The target is an acetyltransferase from Blastochloris viridis.

Target sequence: MVSATGLKLPEDLTARGFAVRGESDTDRPALELLYIADRWAELAHTDWTDAAKTAFLADQARLQRVHYAACYPGADRLVLKHHGAPVGRLCLAREAANWRIVDILLAPQLRNGGIGTALLRVICADAAMNGASVSIHVMASNPALRLYRRLGFRKVTQDSLYWAMEWRAASPA

Starting binder: MTKEELKKLFKKFNKELYKAYVESVKIREEKASSEKELEDLESELYKVYRRAIILLIEVKEELEEE

Modelled complex:
């Protein structure tokens, strides 16, 4: 819980009912629904029933949690809440010199309202205060790449599916 | 390969992906010999299915360009 309180949203967002909290077991059903909504279009090409798509994506949401716990055991699992309801998820591994955004997911209705920008700015500002860079792996086809570039993330490497991007505070000298 | 042949392979692959998913559920229900083995299997299954879905999206996009 203490590590989850290290991210402080701007007052204009908290006045609107937004908060970042540590993930609890009671958040899991809502986070599963967010995952299903986020990935639904990726299965549009299939002739699977809606029930099959739902079951598959619910399982994928659980497998993703297992996968991240195995790969990033020290990462903080954080939830963006709006008036107490989960509307986003952030998995953040904060090491001394580098903070890694393992995963960031927002409800679709929030994606064009500046919330993602605000979260990324908070993360980058806090990392800078701690002398850390920020890294993320993002799919090459992800439209959020424009946002990361605008905020100052730079591509450092890539493979066939993902770009590794890094943000670092500008030197005043 | 012709566009029609690619469409047929695309449909076949989607069906085989679903079958593989169903089998993976059965294997996990039979339990690996340890919690570590189950975690390793589940981590690999996540990656395999993510990769398969991304590749299918790419193929679909190529089919729709023409």
């Amino acid at each position: 819980m203490v590590s989850a309180t290290g991210l402080k949203l701007p007052e204009d967002l908290t006045a609107r009912g937004f908060a970042v909290r540590g993930e609890s077991d009671t958040d899991r059903p809502a986070l599963e629904l967010l995952y299903i909504a986020d990935r639904w279009a990726e299965l549009a090409h299939t002739d699977w029933t809606d029930a099959a798509k739902t079951a598959f994506l619910a399982d994928q949401a659980r497998l993703q949690r297992v996968h991240y716990a195995a790969c990033y055991p020290g990462a903080d699992r954080l939830v963006l809440k709006h008036h107490g309801a989960p509307v986003g998820r952030l998995c953040l591994a904060r090491e001394a010199a580098n903070w890694r955004i393992v995963d960031i997911l927002l409800a679709p209705q929030l994606r064009n309202g500046g919330i993602g920008t605000a979260l990324l700015r908070v993360i980058c500002a806090d990392a800078a205060m701690n002398g850390a860079s920020v890294s993320i792996h993002v799919m090459a086809s992800n439209p959020a790449l424009r946002l990361y570039r605008r905020l100052g993330f730079r591509k450092v490497t890539q493979d066939s599916l993902y770009w590794a991007m890094e943000w670092r505070a500008a030197s005043p000298a | 390969m012709t566009k029609e042949e690619l469409k047929k392979l695309f449909k076949k692959f989607n069906k085989e992906l679903y079958k593989a998913y169903v089998e993976s559920v059965k294997i996990r229900e039979e339990k690996a010999s340890s919690e570590k083995e189950l975690e390793d299997l589940e981590s690999e299954l996540y990656k395999v299915y993510r990769r398969a879905i991304i590749l299918l999206i790419e193929v679909k996009e190529e089919l729709e360009e023409e």

Every complex here is modeled, and every binding outcome is a prediction drawn from those models, not a measurement.

## Position 14

Binder N14, on the first helix, hydrogen-bonds to target H45, rests against T46 and makes a backbone hydrogen bond with W48. What does N14S do?

Result: The edit is predicted to be helpful, and this variant becomes the current lead. Serine gives up the H45 bond but keeps the other contacts. A smaller side chain may fit this target loop more easily.

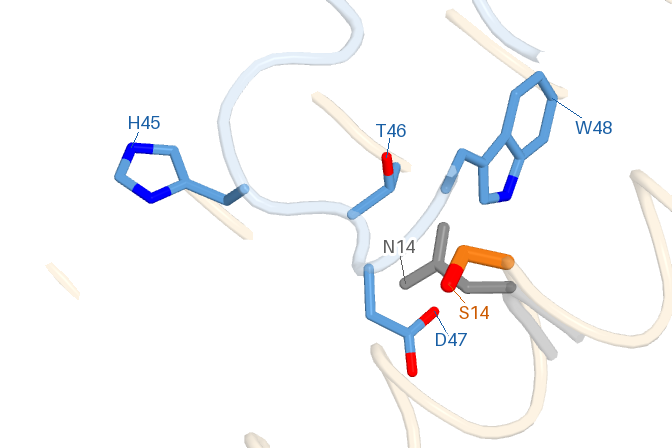
N14S beside target H45, T46 and W48, with the old side chain gray, the new one orange and target residues blue. Only one of the repeated predictions is pictured each time, with dashes for its possible hydrogen bonds; some don't hold up in repeat predictions, and the text doesn't count them.

## Position 57

On the binder's second helix, I57 lies against target E42. How does I57P fare?

Result: It is predicted to be very harmful. Proline makes no stable contact, the binder shifts, and the salt bridge from binder E42 to target R62 breaks. Proline lacks the backbone NH a helix needs, so distortion is the likely cause.

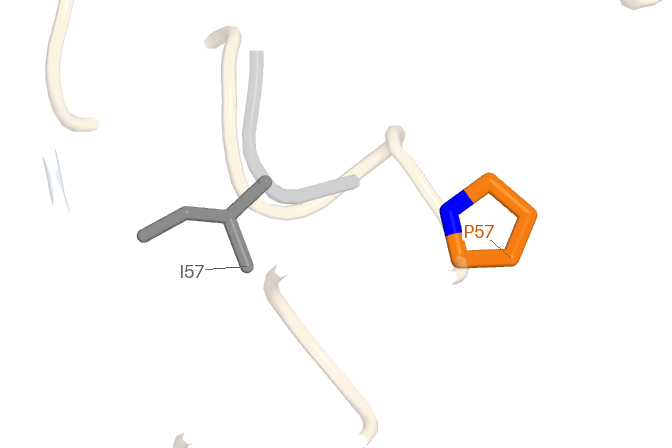
I57P, with the old binder overlaid on the new pose.

## Positions 21 and 49

Binder Y21 hydrogen-bonds to the backbone of target A55 and touches F56 and D59, while binder Y49 meets F56 and Q60. What comes of Y21F/Y49N?

Result: The pair is predicted to be helpful and joins the current lead. F21 loses the hydrogen bond but sits against the same residues. N49 adds a hydrogen bond to target Q60, which binder Y46 now reaches too. Better polar pairing there may explain the gain, though neither edit is isolated.

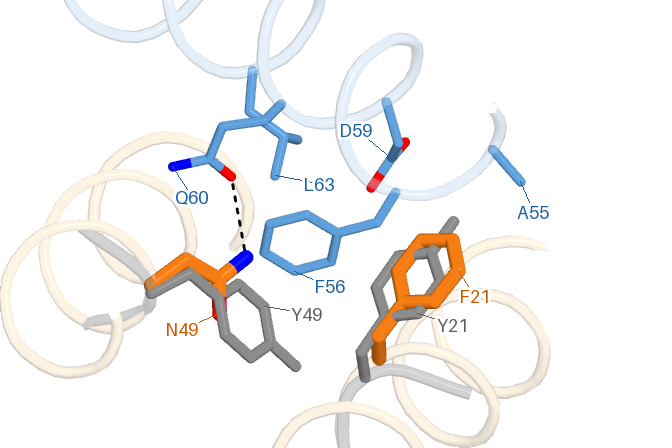
Y21F/Y49N near target A55, F56, D59 and Q60.

## Positions 10, 13 and 52

Binder F10 touches target H45, while binder F13 and A52 have no lasting target contact. What about F10Y/F13K/A52R?

Result: Predicted to be helpful, all three edits enter the current lead. Y10 extends to target T46 and hydrogen-bonds to its backbone, and binder L17 gains contact with target F56. K13 and R52 stay clear of the target. The new hydroxyl is a plausible contributor, but the credit belongs to the set.

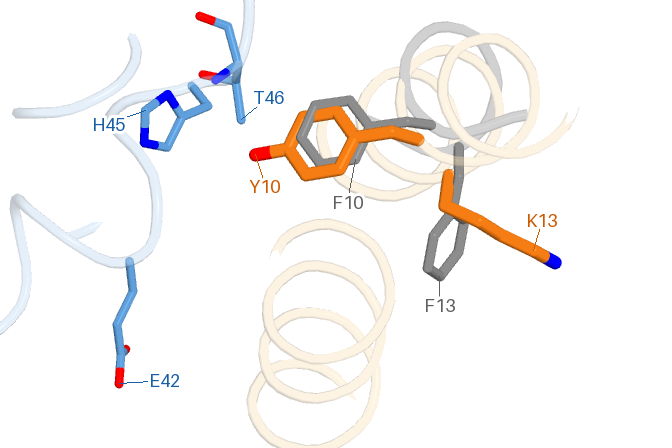
F10Y/F13K with target E42, H45 and T46.

## Position 28

Binder R28 forms a salt bridge with target D59 but also sits near the positive R62. How does R28Q change things?

Result: This edit is predicted to be very harmful. Glutamine hydrogen-bonds to R62, but the salt bridge is gone and binder Y46 loses target Q60. Attraction to D59 apparently outweighs repulsion from R62.

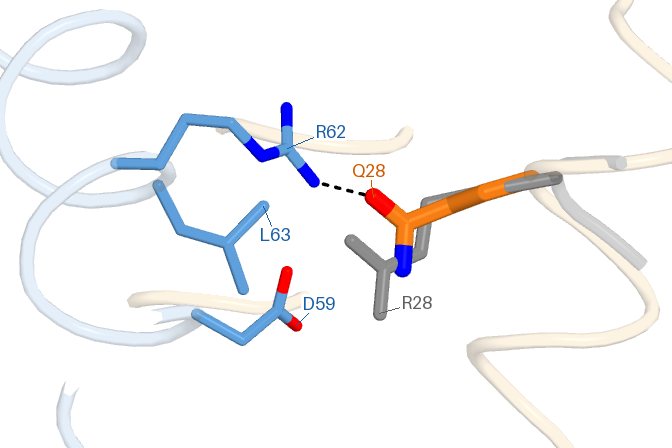
R28Q with target D59, R62 and L63.

## Positions 46 and 54

Binder Y46 lies across target Q60, L63, Q64 and H67, hydrogen-bonding to Q64, and binder I54 touches target L161. What happens with Y46F/I54T?

Result: The pair is predicted to be harmless, with no real gain, so the current lead stays. F46 keeps the packing without the Q64 bond, and T54 still touches L161. The ring probably matters more than its hydroxyl.

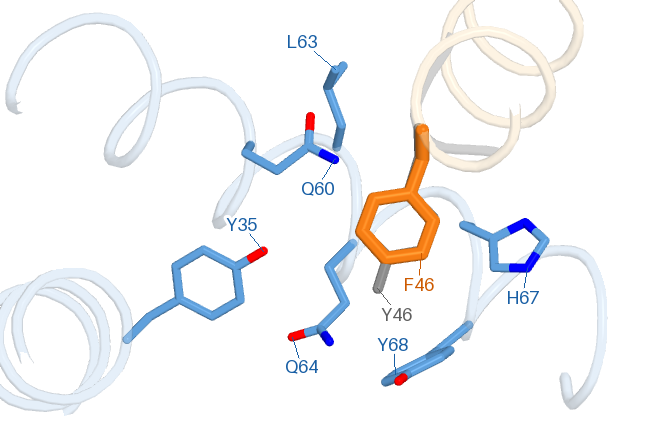
Y46F among target Q60, L63, Q64 and H67.

## Positions 28, 47 and 61

Binder R28 pairs with target D59, K47 rests on target H67, and E61 grazes target S141. Where does R28Q/K47V/E61Q land?

Result: The combination is predicted to be very harmful. V47 and Q61 keep similar contacts, while Q28 only brushes target R62 and L63. Since R28Q does such damage alone, the lost salt bridge could account for it.

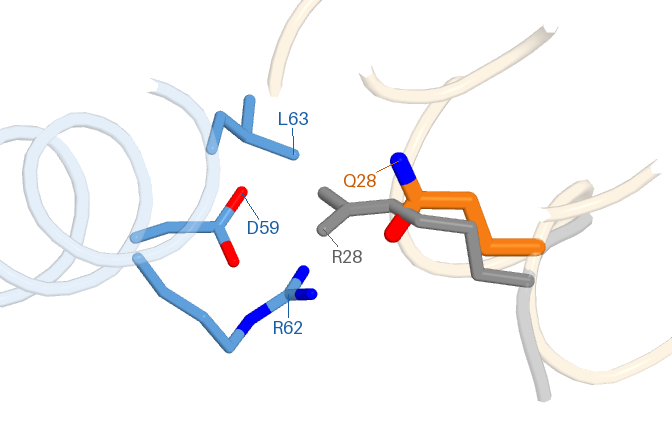
R28Q near target D59, R62 and L63.

## Positions 14, 39 and 50

Binder S14 meets target T46 and W48, and binder E39 grazes target V66. Binder R50 forms a salt bridge with target E42, close to the target's positive R39. What does S14F/E39K/R50K bring?

Result: These edits are predicted to be very harmful. F14 adds contact with target L43, K39 settles on V66, and K50 trades the salt bridge for a hydrogen bond to Y162. Binder Y10 also loses its bond to T46. Crowding at the loop or the lost charge pair could be responsible.

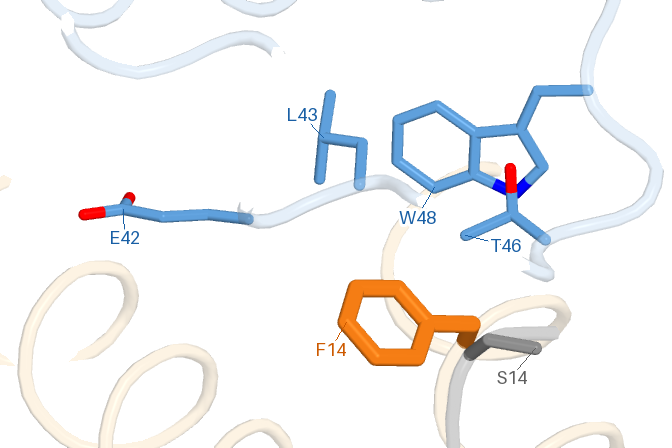
S14F with target L43, T46 and W48.

## Positions 10, 18 and 49

In the binder, Y10 hydrogen-bonds to target T46, Y18 covers target W48 and A52, and N49 hydrogen-bonds to target Q60. What is the effect of Y10F/Y18K/N49F?

Result: The set is predicted to be harmless, leaving the current lead in place. Those hydrogen bonds and the A52 contact disappear, but F49 reaches target L63 and binder S14 gains a hydrogen bond to W48. Gains may offset losses.

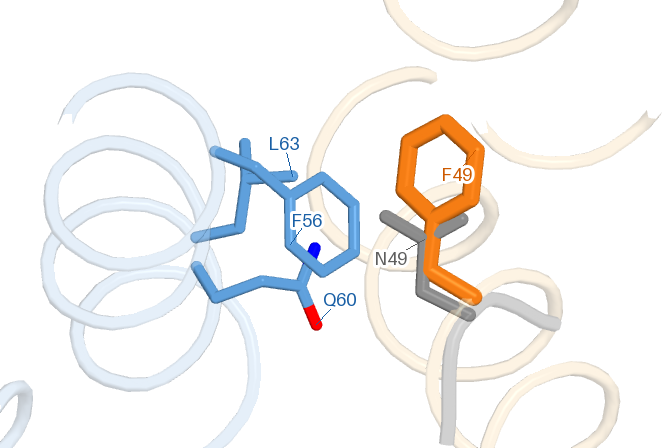
N49F beside target F56, Q60 and L63.

## Positions 10, 17 and 46

Binder Y10 sits on target H45 and T46, L17 on target W48 and F56, and Y46 on the target helix from Q60 to H67. How does Y10F/L17E/Y46R turn out?

Result: It is predicted to be very harmful, and the model finds no reliable binding arrangement. Charges replacing two packing residues are a plausible cause, but there are no dependable contacts to confirm it.

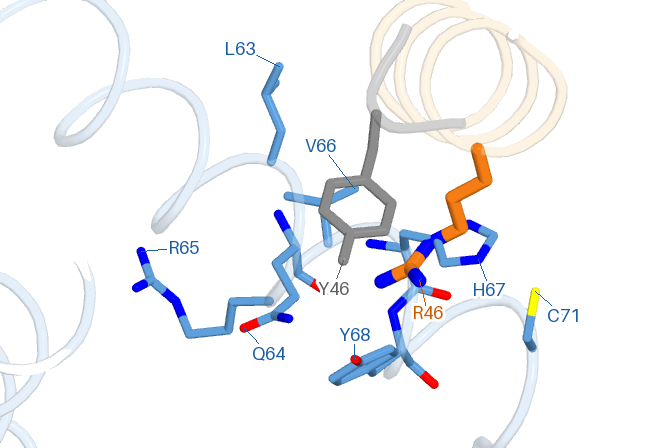
Y46R overlaid on the earlier design's pose, near target L63, Q64 and H67.

## Positions 10, 46 and 58

Binder Y10 and Y46 lay their rings on the target's H45 loop and Q60 helix, and binder E58 touches target L161. What follows from Y10T/Y46I/E58K?

Result: This variant is also predicted to be very harmful, with its placement uncertain. Short, branched side chains probably cannot cover what the rings did, though E58K may contribute.

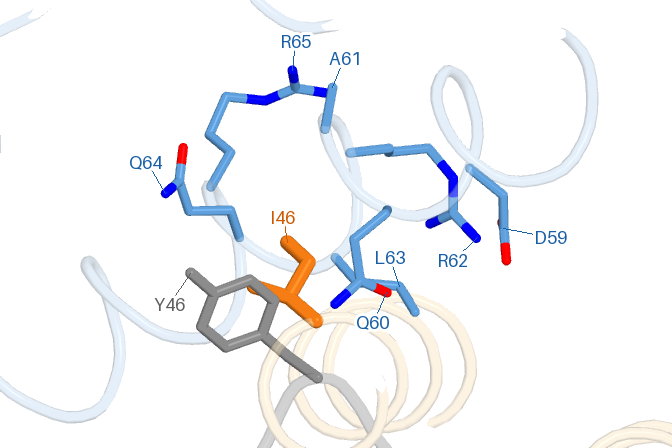
Y46I overlaid on the earlier design's pose, near target Q60, L63 and Q64.

## Positions 18 and 58

Binder Y18 leans on target W48 and A52, and binder E58 on target L161. What does Y18D/E58R do?

Result: The pair is predicted to be very harmful, despite new hydrogen bonds from D18 to W48 and from R58 to the target's S160 backbone. The A52 contact goes, and binder Y10 no longer packs against T46. A short, charged aspartate may suit this nonpolar patch poorly, but the edits cannot be separated.

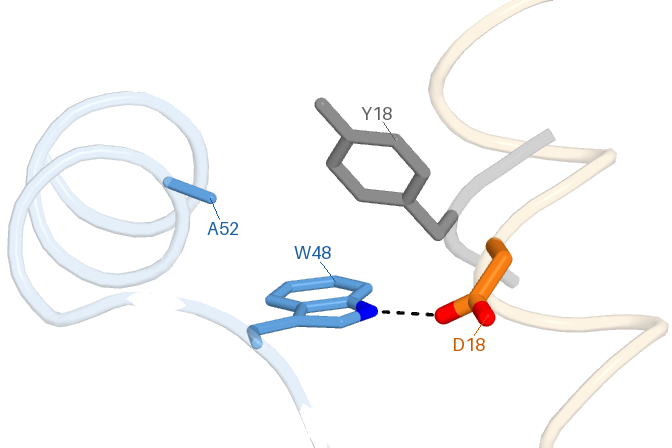
Y18D with target W48 and A52.

## Positions 10, 18 and 53

Binder Y10 meets target H45 and T46, Y18 meets target W48 and A52, and I53 meets target E42 and F56. How about Y10L/Y18F/I53V?

Result: Together they are predicted to be harmful. F18 and V53 keep their partners, while L10 loses T46 and binder Y46 loses its backbone bond to target Q60. Reduced coverage of the loop is one possible reason.

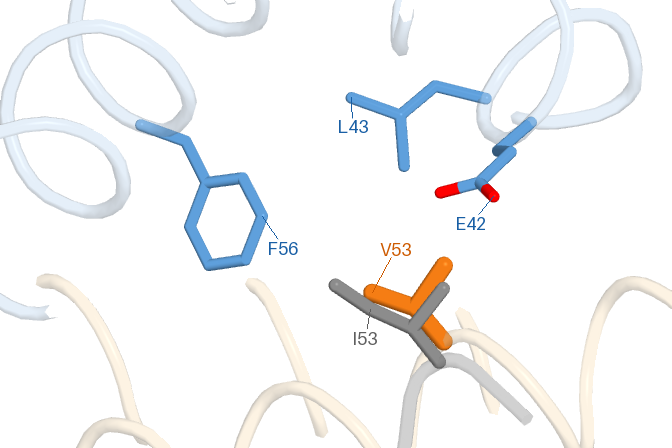
I53V with target E42, L43 and F56.

## Positions 18, 28 and 54

Binder Y18 touches target W48 and A52, R28 pairs with target D59, and I54 touches target L161. What comes of Y18L/R28Q/I54D?

Result: The trio is predicted to be harmful. L18 loses A52, Q28 swaps the salt bridge for a hydrogen bond to target R62, and D54 adds one to target Y162. The drop is milder than with R28Q alone, so the other edits may partly compensate.

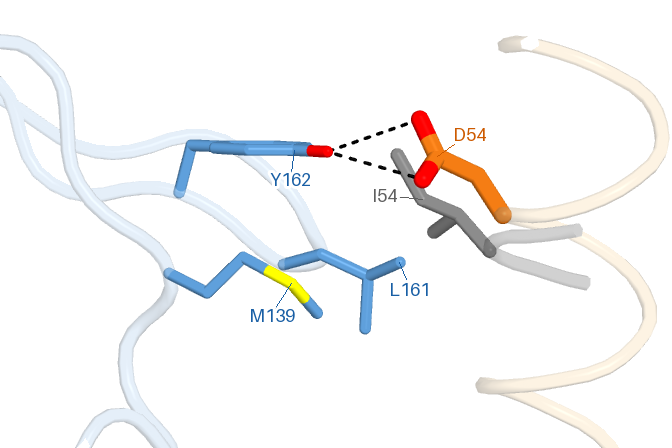
I54D near target M139, L161 and Y162.

## Positions 43 and 49

Binder S43 hydrogen-bonds to target H67, and binder N49 touches target F56 and hydrogen-bonds to Q60. How does S43H/N49M fare?

Result: This pairing is predicted to be harmful. H43 keeps its bond and reaches target A70, but M49 only skims the surface, and binder Y10 and Y46 lose hydrogen bonds. Looser contact around Q60 may be part of the cost.

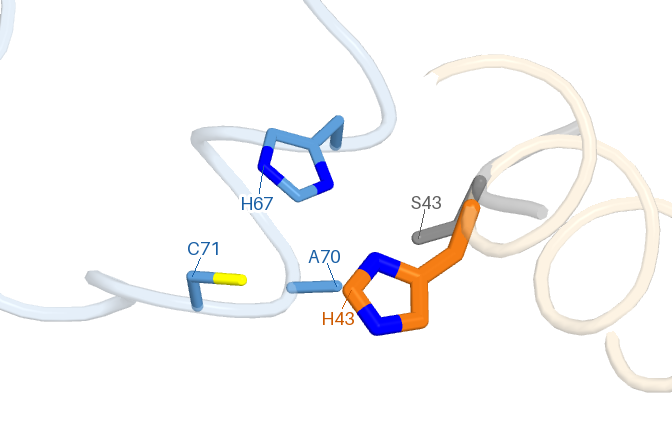
S43H with target H67, A70 and C71.

## Position 10

Binder Y10 packs against target H45 and T46 and hydrogen-bonds to the T46 backbone. What does Y10L do alone?

Result: It is predicted to be harmful. Leucine loses T46 and hardly reaches H45. Because phenylalanine is tolerated here in one combination, the missing ring probably matters, beyond the missing hydroxyl.

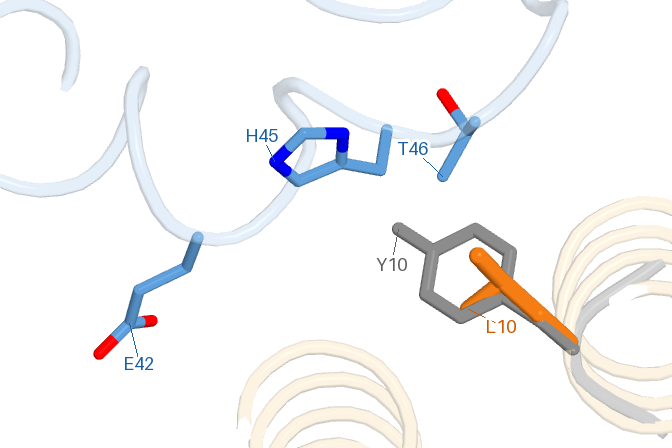
Y10L beside target E42, H45 and T46.

## Positions 10, 18 and 54

Binder Y10 rests on target H45 and T46, Y18 on target W48 and A52, and I54 on target L161. Where does Y10L/Y18R/I54K come out?

Result: The variant is predicted to be harmful. L10 loses T46, R18 loses A52, and binder Y46 loses target Q60, although K54 reaches target Y162. Y10L could explain the drop by itself.

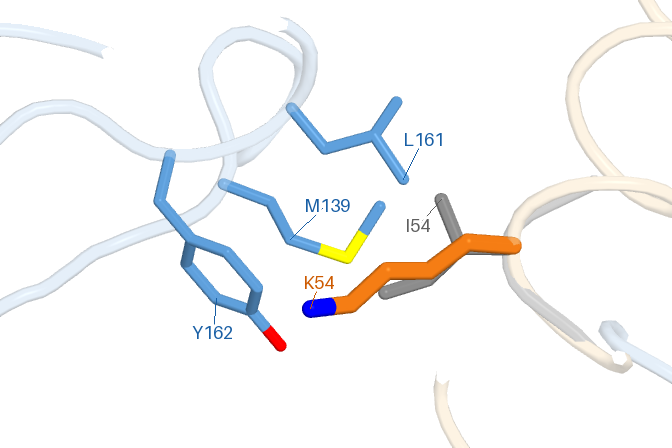
I54K near target M139, L161 and Y162.

## The final design

The best design overall carries F10Y/F13K/N14S/Y21F/Y49N/A52R. It is predicted to bind far better than the start, with a confidently modeled interface.

Final binder: MTKEELKKLYKKKSKELYKAFVESVKIREEKASSEKELEDLESELYKVNRRRIILLIEVKEELEEE

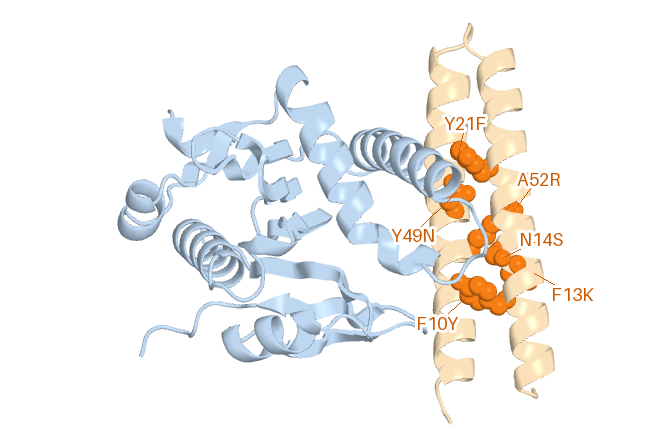
The final complex, with the target pale blue, the binder pale orange and changed side chains as orange spheres.

## What this target wants

At the target's H45 to W48 loop, the predictions favor an aromatic ring at binder position 10 and a small serine at 14. Along the neighboring target helix, they favor arginine at binder position 28, paired with target D59, and an aromatic ring at 46, whose hydroxyl appears optional.

Binder L17, Y18, F21 and I53 supply the packing around target W48 and F56, while binder N49 suits target Q60 and binder R50 pairs with target E42. Evidence for these comes from combined edits and is less certain. Lysine at 18, phenylalanine at 49 and threonine at 54 are each tolerated in combination.

The predictions argue against proline at binder position 57, glutamine at 28 and leucine at 10. More tentatively, they disfavor bulk at 14, acidic side chains at 17 or 18, and losing the ring at 46. New hydrogen bonds do not guarantee a predicted gain, especially when they come at the expense of a salt bridge or established packing.